# Side chains at the interface of a minibinder and a PRC-barrel protein

The target is a PRC-barrel domain-containing protein from Filimonas. Its binding site combines an exposed stretch of loop backbone with a largely hydrophobic patch.

Target sequence: MYALSNQHGQVEAFMEKNRIVAADSLQMIGILLGNCVFDCSGKMVGKFLDNVLYHLSGKILSKGALVPVTTEVEALLGQYQEEGAVVLRSITNHTDRWIEITTEWSKVELHNVLQREQELQGA

Starting minibinder, 69 residues: KKRKRRKLKLTIKEIYEEYERLKKENGNDFFMTFFIDGLRFKASPKIIKFFISLLKEMGVKEVEVEIEV

In silico complex, binder last:
Amino acid sequence: MYALSNQHGQVEAFMEKNRIVAADSLQMIGILLGNCVFDCSGKMVGKFLDNVLYHLSGKILSKGALVPVTTEVEALLGQYQEEGAVVLRSITNHTDRWIEITTEWSKVELHNVLQREQELQGA
Amino acid sequence: KKRKRRKLKLTIKEIYEEYERLKKENGNDFFMTFFIDGLRFKASPKIIKFFISLLKEMGVKEVEVEIEV
Repeated sequence: MYALSNQHGQVEAFMEKNRIVAADSLQMIGILLGNCVFDCSGKMVGKFLDNVLYHLSGKILSKGALVPVTTEVEALLGQYQEEGAVVLRSITNHTDRWIEITTEWSKVELHNVLQREQELQGA
Repeated sequence: KKRKRRKLKLTIKEIYEEYERLKKENGNDFFMTFFIDGLRFKASPKIIKFFISLLKEMGVKEVEVEIEV
């Protein structure tokens, strides 16, 4: 499992297998298909390359650090399997996009990219 | 906005005990932030048990914890 942190070391999300969950709620906020990262509406928002999550602009959204996966963690994340399958089915015209990566941090934060729907739901 | 913050170095058991006390006193209106290897893991009461399990798996004995009430 990866802990996805911002430029200040704040962990904003976890990535386990092909699921991205919010660190503050453990709700699924995105999905990884190959190297491509999608939000829960099926929109591609970035790429995960060499333990770094890049925005489509090529700027850094987060950096991944490996964290051990526990049986309890796996059980909690397993509760979101049905939602992940729904998101996967909504990705109908996925085309892998080439991006030119940079070393610059994005001004748009990961939660603004992936958690916009949770803000509308009163998070 | 004017939340009280205090930092403590706590064992896993002490984190659980403090969580139970804070939950009883404050309901869901508090946060714990765990500082591990330069990372910060901010947890609401809803997910603190998940973080306790994660800390156990990482094999840490004591963790710097910031409590925000």

Initially, the binder's third strand, carrying L39, R40 and F41, runs along the target loop from H8 to V11. The binder's second helix covers target F14, L26, V67 and V73.

All structures and binding effects here come from a model's assessment of the interface, not from measurement. Each design applies substitutions to the parent sequence, meaning the best binder so far, and replaces it only if it ranks higher.

## The strand and its neighbouring helix

Design 1. What does L39I+R40I+F50Y+M58V do to the complex?

Prediction: Binding is predicted to be far weaker, and the binder cannot be placed reliably. In the parent sequence, R40 hydrogen-bonds to the target loop and F50 lies against target F14, L26, V73 and L76. Removing the arginine or burying a hydroxyl could each be costly, but their effects cannot be separated here.

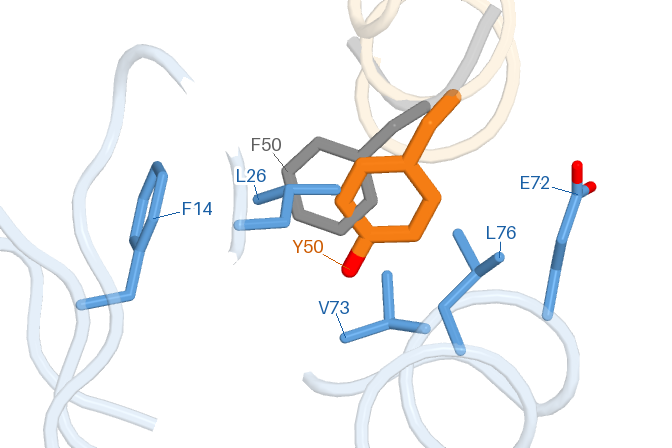
F50Y overlaid on the parent pose near target F14, L26 and V73, with the old side chain gray, the new one orange and target residues blue. Each close-up shows one of several predicted models, with close polar atoms joined by dashes; the text follows the consensus of the predictions, so the two can differ.

Design 2. How does L39K+R40W+F41Q+K42H fare?

Prediction: It underperforms badly in silico, with no dependable pose. Binder L39 and F41 had both rested on target V11, and F41 also on target F14. Making both polar plausibly spoils that hydrophobic contact, though the other substitutions may contribute.

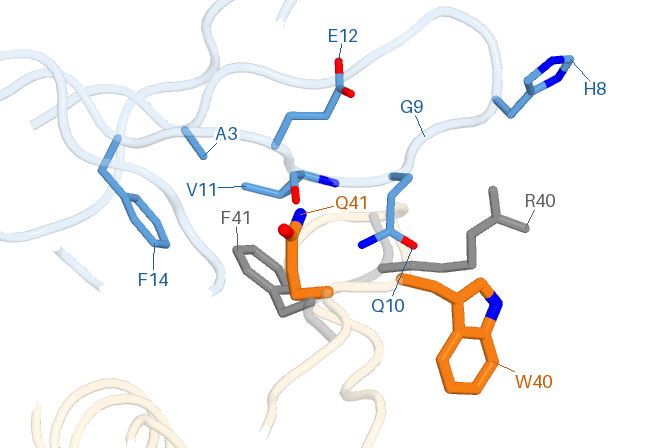
R40W+F41Q overlaid on the parent pose, beside target H8, Q10, V11 and F14.

Design 3. What follows from L39A alone?

Prediction: The design is about level by the score, and L39 stays. Alanine gives up the leucine's contacts with target G9 and V11 and only grazes target A65. The binder shifts: its R40 loses backbone pairing with the loop, its F41 trades target F14 for A3 and A65, and its F31 meets target Q10. The gains may offset the losses.

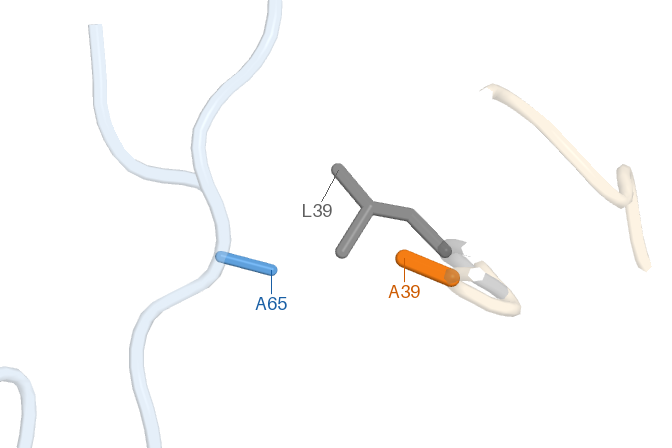
L39A near target A65, with the old binder superimposed on the new pose.

Design 4. How does L39F+F50K+F51H+L54G compare with the parent sequence?

Prediction: The modelled interaction gets weaker, and its geometry is uncertain. Binder F50, F51 and L54 had all touched target F14. Lysine and histidine are more polar partners for that ring, while glycine removes a side chain and can loosen a helix, so several causes are possible.

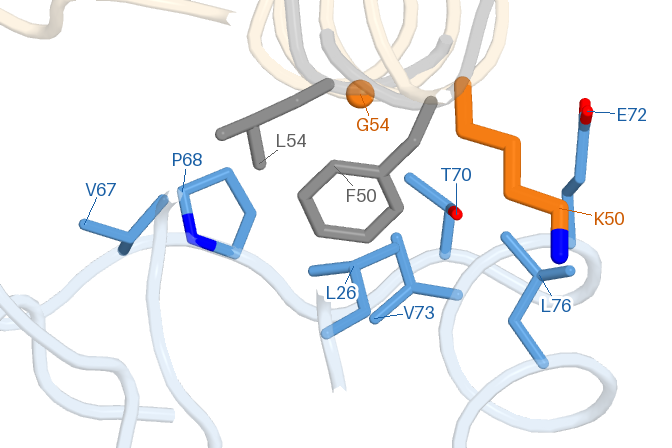
F50K+L54G on the parent pose, with target L26, V67, V73 and L76.

Design 5. What is the effect of F41S?

Prediction: It is predicted to destabilize the complex. No trustworthy pose emerges, but serine is probably too short to cover target V11 and F14 as the phenyl ring did.

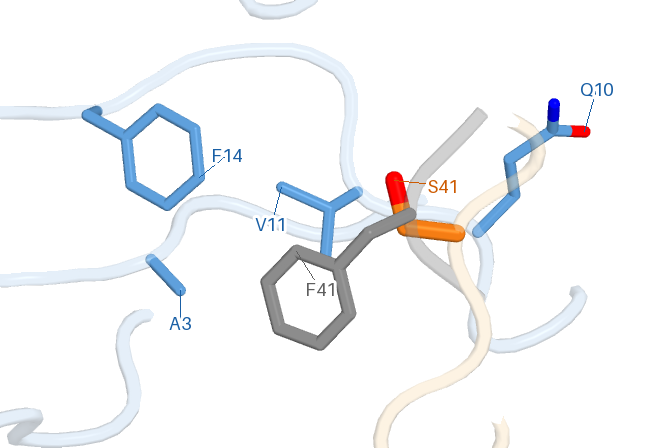
F41S beside target A3, Q10, V11 and F14.

Design 6. What is the effect of F41Y?

Prediction: Predicted binding is far stronger, and Y41 enters the parent sequence. Tyrosine keeps the contacts with target V11 and F14 and also reaches target A3. No hydrogen bond appears for its hydroxyl, so the likely advantage is a slightly longer aromatic side chain filling the site more completely.

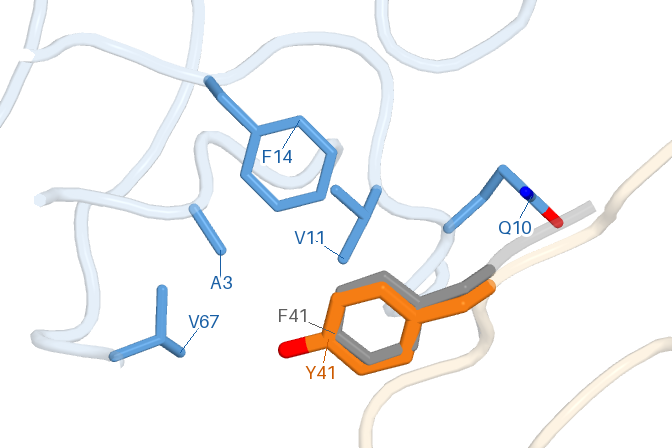
F41Y among target A3, V11, F14 and V67.

Design 7. What happens with R40L?

Prediction: This design is far inferior by the score and has no well-defined pose. Binder R40 had paired its backbone with target G9 and V11, bonded to the backbone of target H8 and lain against target Q10. Leucine can still pair through its backbone, which suggests that the long, polar side chain itself matters.

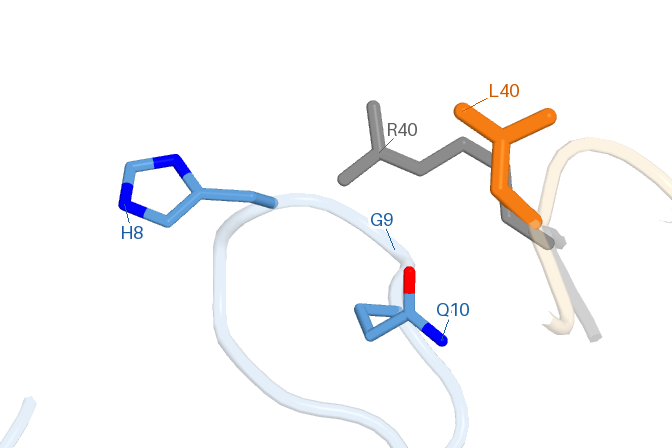
R40L superimposed on the parent pose, next to target H8, G9 and Q10.

## The helix face and the surrounding loops

Design 8. How does the complex respond to F50V?

Prediction: The modelled interaction gets much weaker, leaving the binder's placement unresolved. Binder F50 had spanned target F14, L26, E72 and V73. Valine probably cannot bridge that distance, and its branched shape is also less suited to a helix.

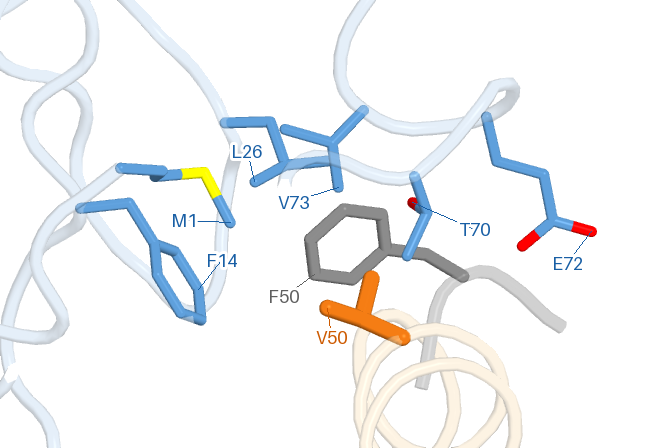
F50V with target F14, L26, E72 and V73.

Design 9. Where does R40K+I47R+F50L+E57Y rank?

Prediction: It underperforms by a wide margin in silico, and its contacts cannot be read with confidence. Lysine keeps the charge of binder R40 without its guanidinium group, and leucine keeps the hydrophobicity of binder F50 without its ring. Either might matter, but no substitution is isolated.

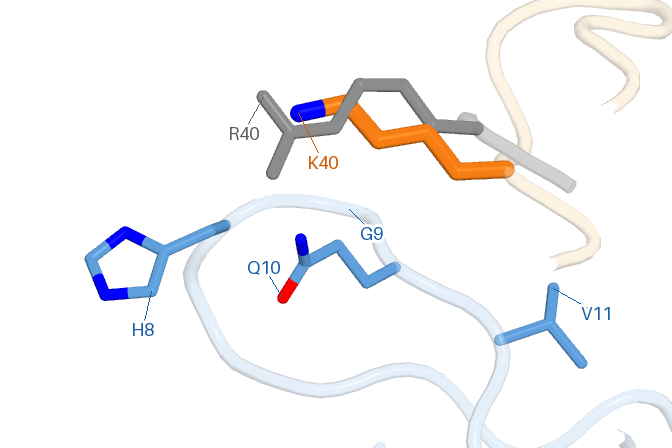
R40K beside target H8, G9, Q10 and V11.

Design 10. What does L39V+F50R+F51H+E57M do?

Prediction: It is expected to destabilize the complex greatly, and no clear arrangement results. Binder F50 and F51 had shared target F14. Bringing a charge and a polar ring into that nonpolar cluster is a plausible cause, although the other substitutions cannot be excluded.

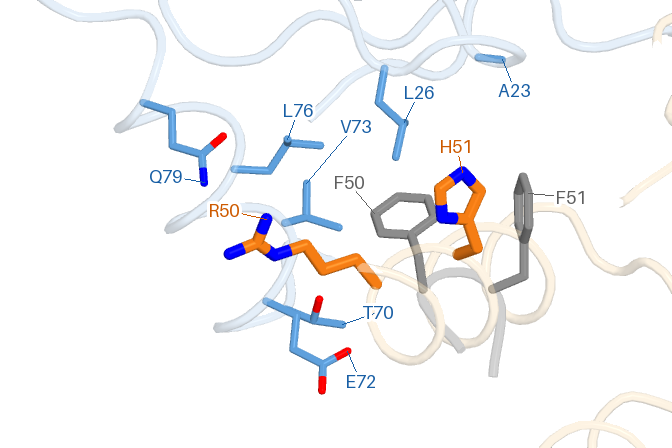
F50R+F51H near target A23, L26, E72, V73 and L76.

Design 11. What follows from I47R alone?

Prediction: It outperforms the parent sequence in silico and is carried forward. Like isoleucine, arginine lies against target D24 and L26, and it adds a hydrogen bond to the D24 backbone. Its aliphatic stem and polar tip appear to suit this loop. The loss in design 9 therefore probably involved its companions.

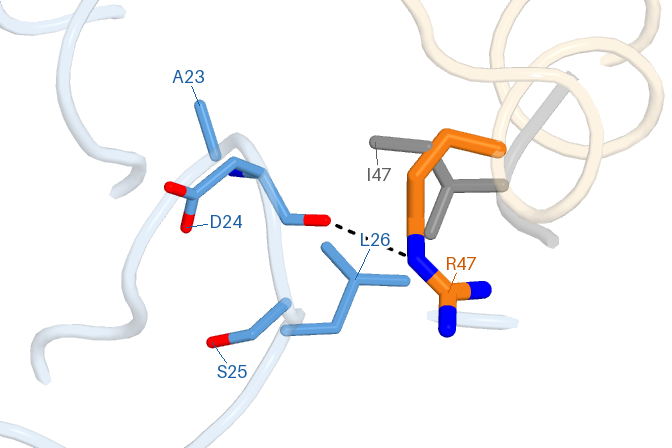
I47R against target A23, D24, S25 and L26.

Design 12. How does R40A+K42Q+L54M+E57L fare?

Prediction: Predicted binding is much weaker, without a credible pose. Binder K42 had only brushed target Q10, while L54 and E57 touched the target around V67 and P68. Losing the R40 side chain beside target H8 and Q10 is a reasonable suspect given design 7, but remains unproven.

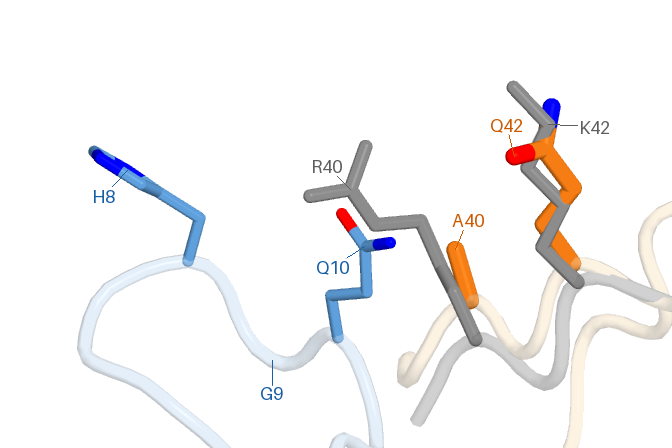
R40A+K42Q laid over the parent pose, with target H8, G9 and Q10.

## The aromatic cluster around target F14

Design 13. What happens with L39F+Y41E+R47I+F50Y?

Prediction: By the score it is far inferior, and its docking is uncertain. It removes the binder's Y41 ring from target A3, V11 and F14, along with the arginine that bonded to target D24. Both had helped individually, so their loss probably contributes.

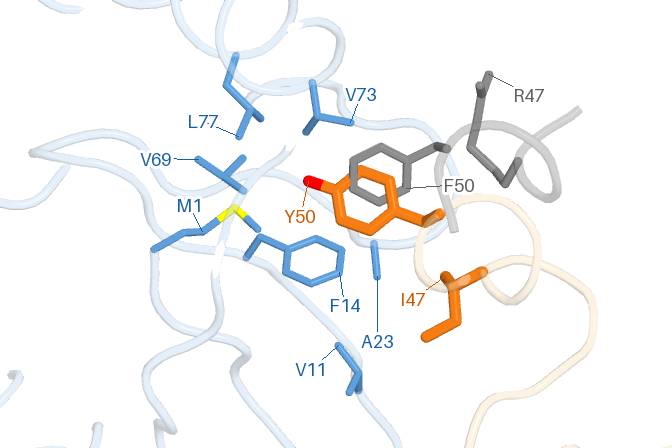
F50Y+R47I with target residues including F14, A23, V73 and L77.

Design 14. What is the effect of F51Y?

Prediction: The modelled interaction is essentially unchanged, so the parent sequence keeps F51. Either ring rests on target F14, and the added hydroxyl finds no steady partner in this design.

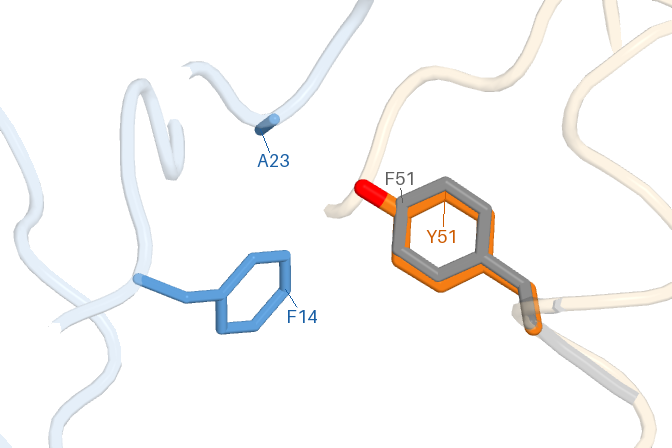
F51Y beside target F14 and A23.

Design 15. What is the effect of Y41F?

Prediction: The reversal underperforms in silico. Phenylalanine retains target V11 and F14 but loses A3, mirroring design 6. Nearby, binder R40 loses its bond to target H8 and binder L39 leaves target G9, hinting that tyrosine helps seat the whole strand.

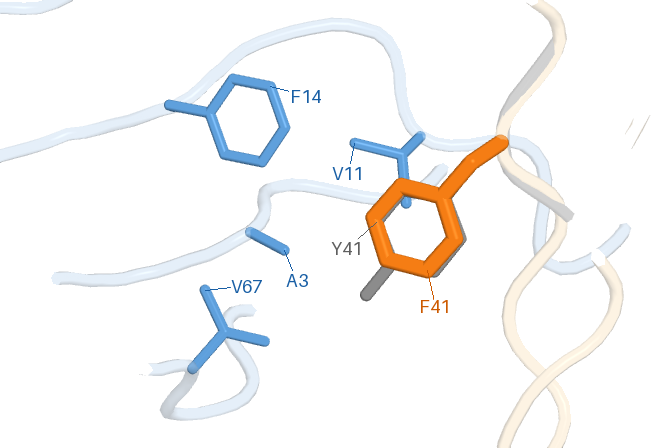
Y41F among target A3, V11, F14 and V67.

## The two ends of the binding helix

Design 16. How does K9R+Y19A+F51Y+E57D compare with the parent sequence?

Prediction: It is predicted to stabilize the complex, and all four substitutions are kept. Binder E57 had touched target P68, whereas the shorter D57 meets target V69 and T70 and hydrogen-bonds to both the backbone and side chain of T70. Binder Y51 stays on target F14 and now bonds to the target A23 backbone. Binder positions 9 and 19 make no lasting target contact.

Elsewhere, binder R47 moves from target D24 to S25 and Y80, and binder F50 exchanges target E72 for L77. D57 is an attractive explanation because F51Y alone was neutral, but the gain belongs to the combination.

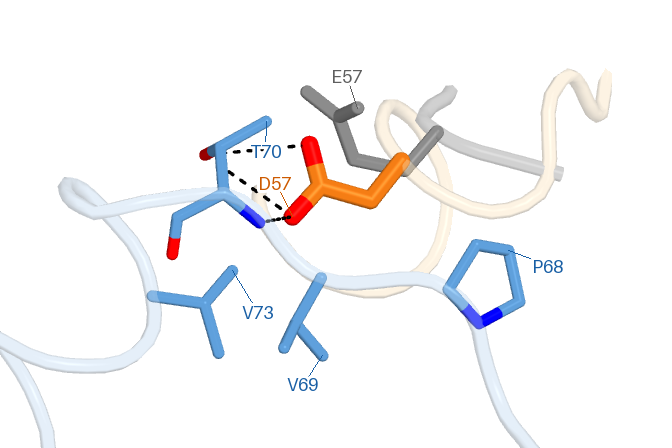
E57D beside target P68, V69, T70 and V73.

Design 17. How does the complex respond to R47E?

Prediction: Computed binding is far weaker, and no pose is convincing. Binder R47 had bonded to the target S25 backbone and leaned on target L26 and Y80. Glutamate cannot donate a hydrogen bond to a backbone carbonyl and may be repelled by target D24.

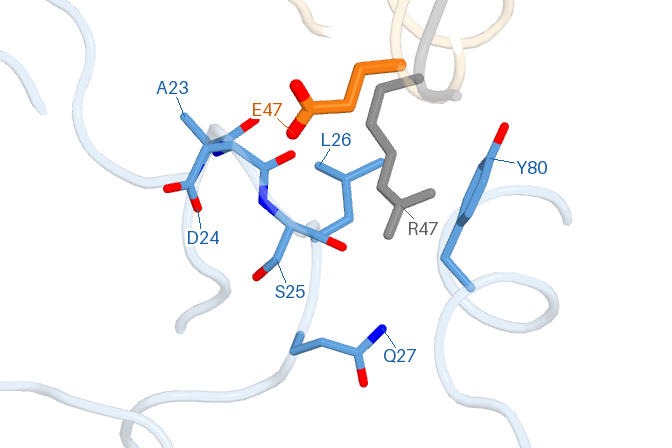
R47E overlaid on the parent pose, near target D24, S25, L26 and Y80.

Design 18. Where does L39A+R40Q+K46Q+R47V rank?

Prediction: It is far inferior by the score. Binder Q40 preserves the backbone pairing and Q46 keeps the backbone bond to target Y80, but the arginines' bonds to target H8 and S25 disappear. Binder A39 scarcely reaches the loop, Y41 loses target A3 and L54 loses target V67. Together these losses seem to outweigh a new bond from binder S44 to target D24.

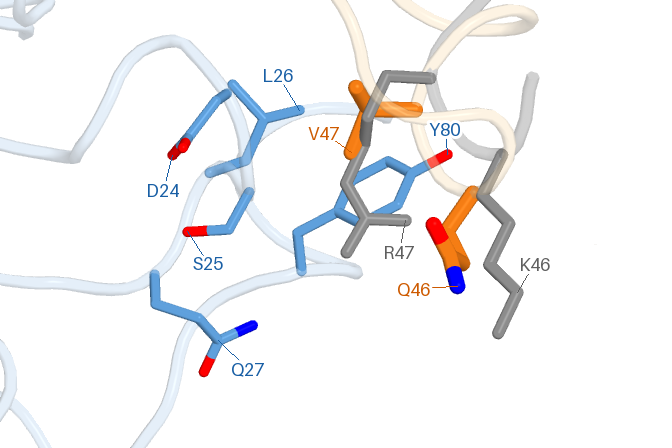
R47V+K46Q with target D24, S25, L26 and Y80.

Design 19. What does R47A+K49Y+S53V+L54F do?

Prediction: The modelled interaction gets weaker. Binder V53 settles against target E72 and L76, Y49 keeps target L76, and F54 exchanges target F14 for M1. Binder A47 retains only target L26, while Y41 loses target A3. New bonds from binder S44 to target D24 apparently do not compensate, though no single substitution can be blamed.

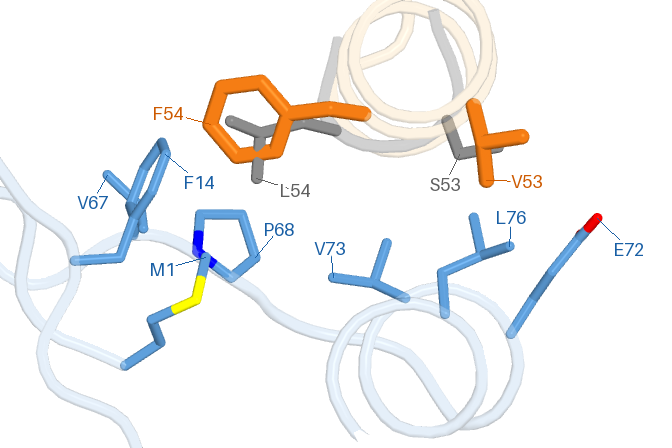
L54F+S53V near target M1, F14, V67, E72 and L76.

## The interface as a whole

The best binder is design 16, far superior to the start by the score. It carries K9R+Y19A+F41Y+I47R+F51Y+E57D.

Its sequence: KKRKRRKLRLTIKEIYEEAERLKKENGNDFFMTFFIDGLRYKASPKRIKFYISLLKDMGVKEVEVEIEV

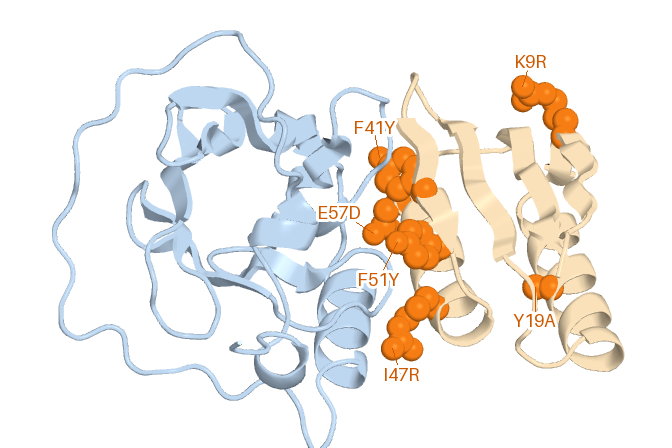
The whole final complex, with the target pale blue, the binder pale orange and side chains that differ from the start as orange spheres.

Along the binder's strand, the predictions favor backbone pairing with target G9 and V11, arginine at 40 to reach target H8, and tyrosine at 41 to cover target A3, V11 and F14. Binder position 39 seems less demanding, since alanine alone is tolerated in the starting design, albeit with a shifted pose.

On the binder's helix, they favor a hydrophobic centre: phenylalanine at 50, an aromatic ring at 51 and leucine at 54, all around target F14, although L54 is never varied alone. On either side, polar groups bond to target loops, with arginine at 47 reaching target S25 and aspartate at 57 reaching target T70. The arginine is supported by single substitutions, the aspartate only as part of a combination.

The predictions argue against leucine at binder position 40, a small side chain at 41 or 50, and a negative charge at 47. Combinations that put charge into the hydrophobic centre also fare poorly. Overall, the modelled target prefers large aromatic rings on its nonpolar patch, flanked by side chains that can hydrogen-bond to its exposed backbone.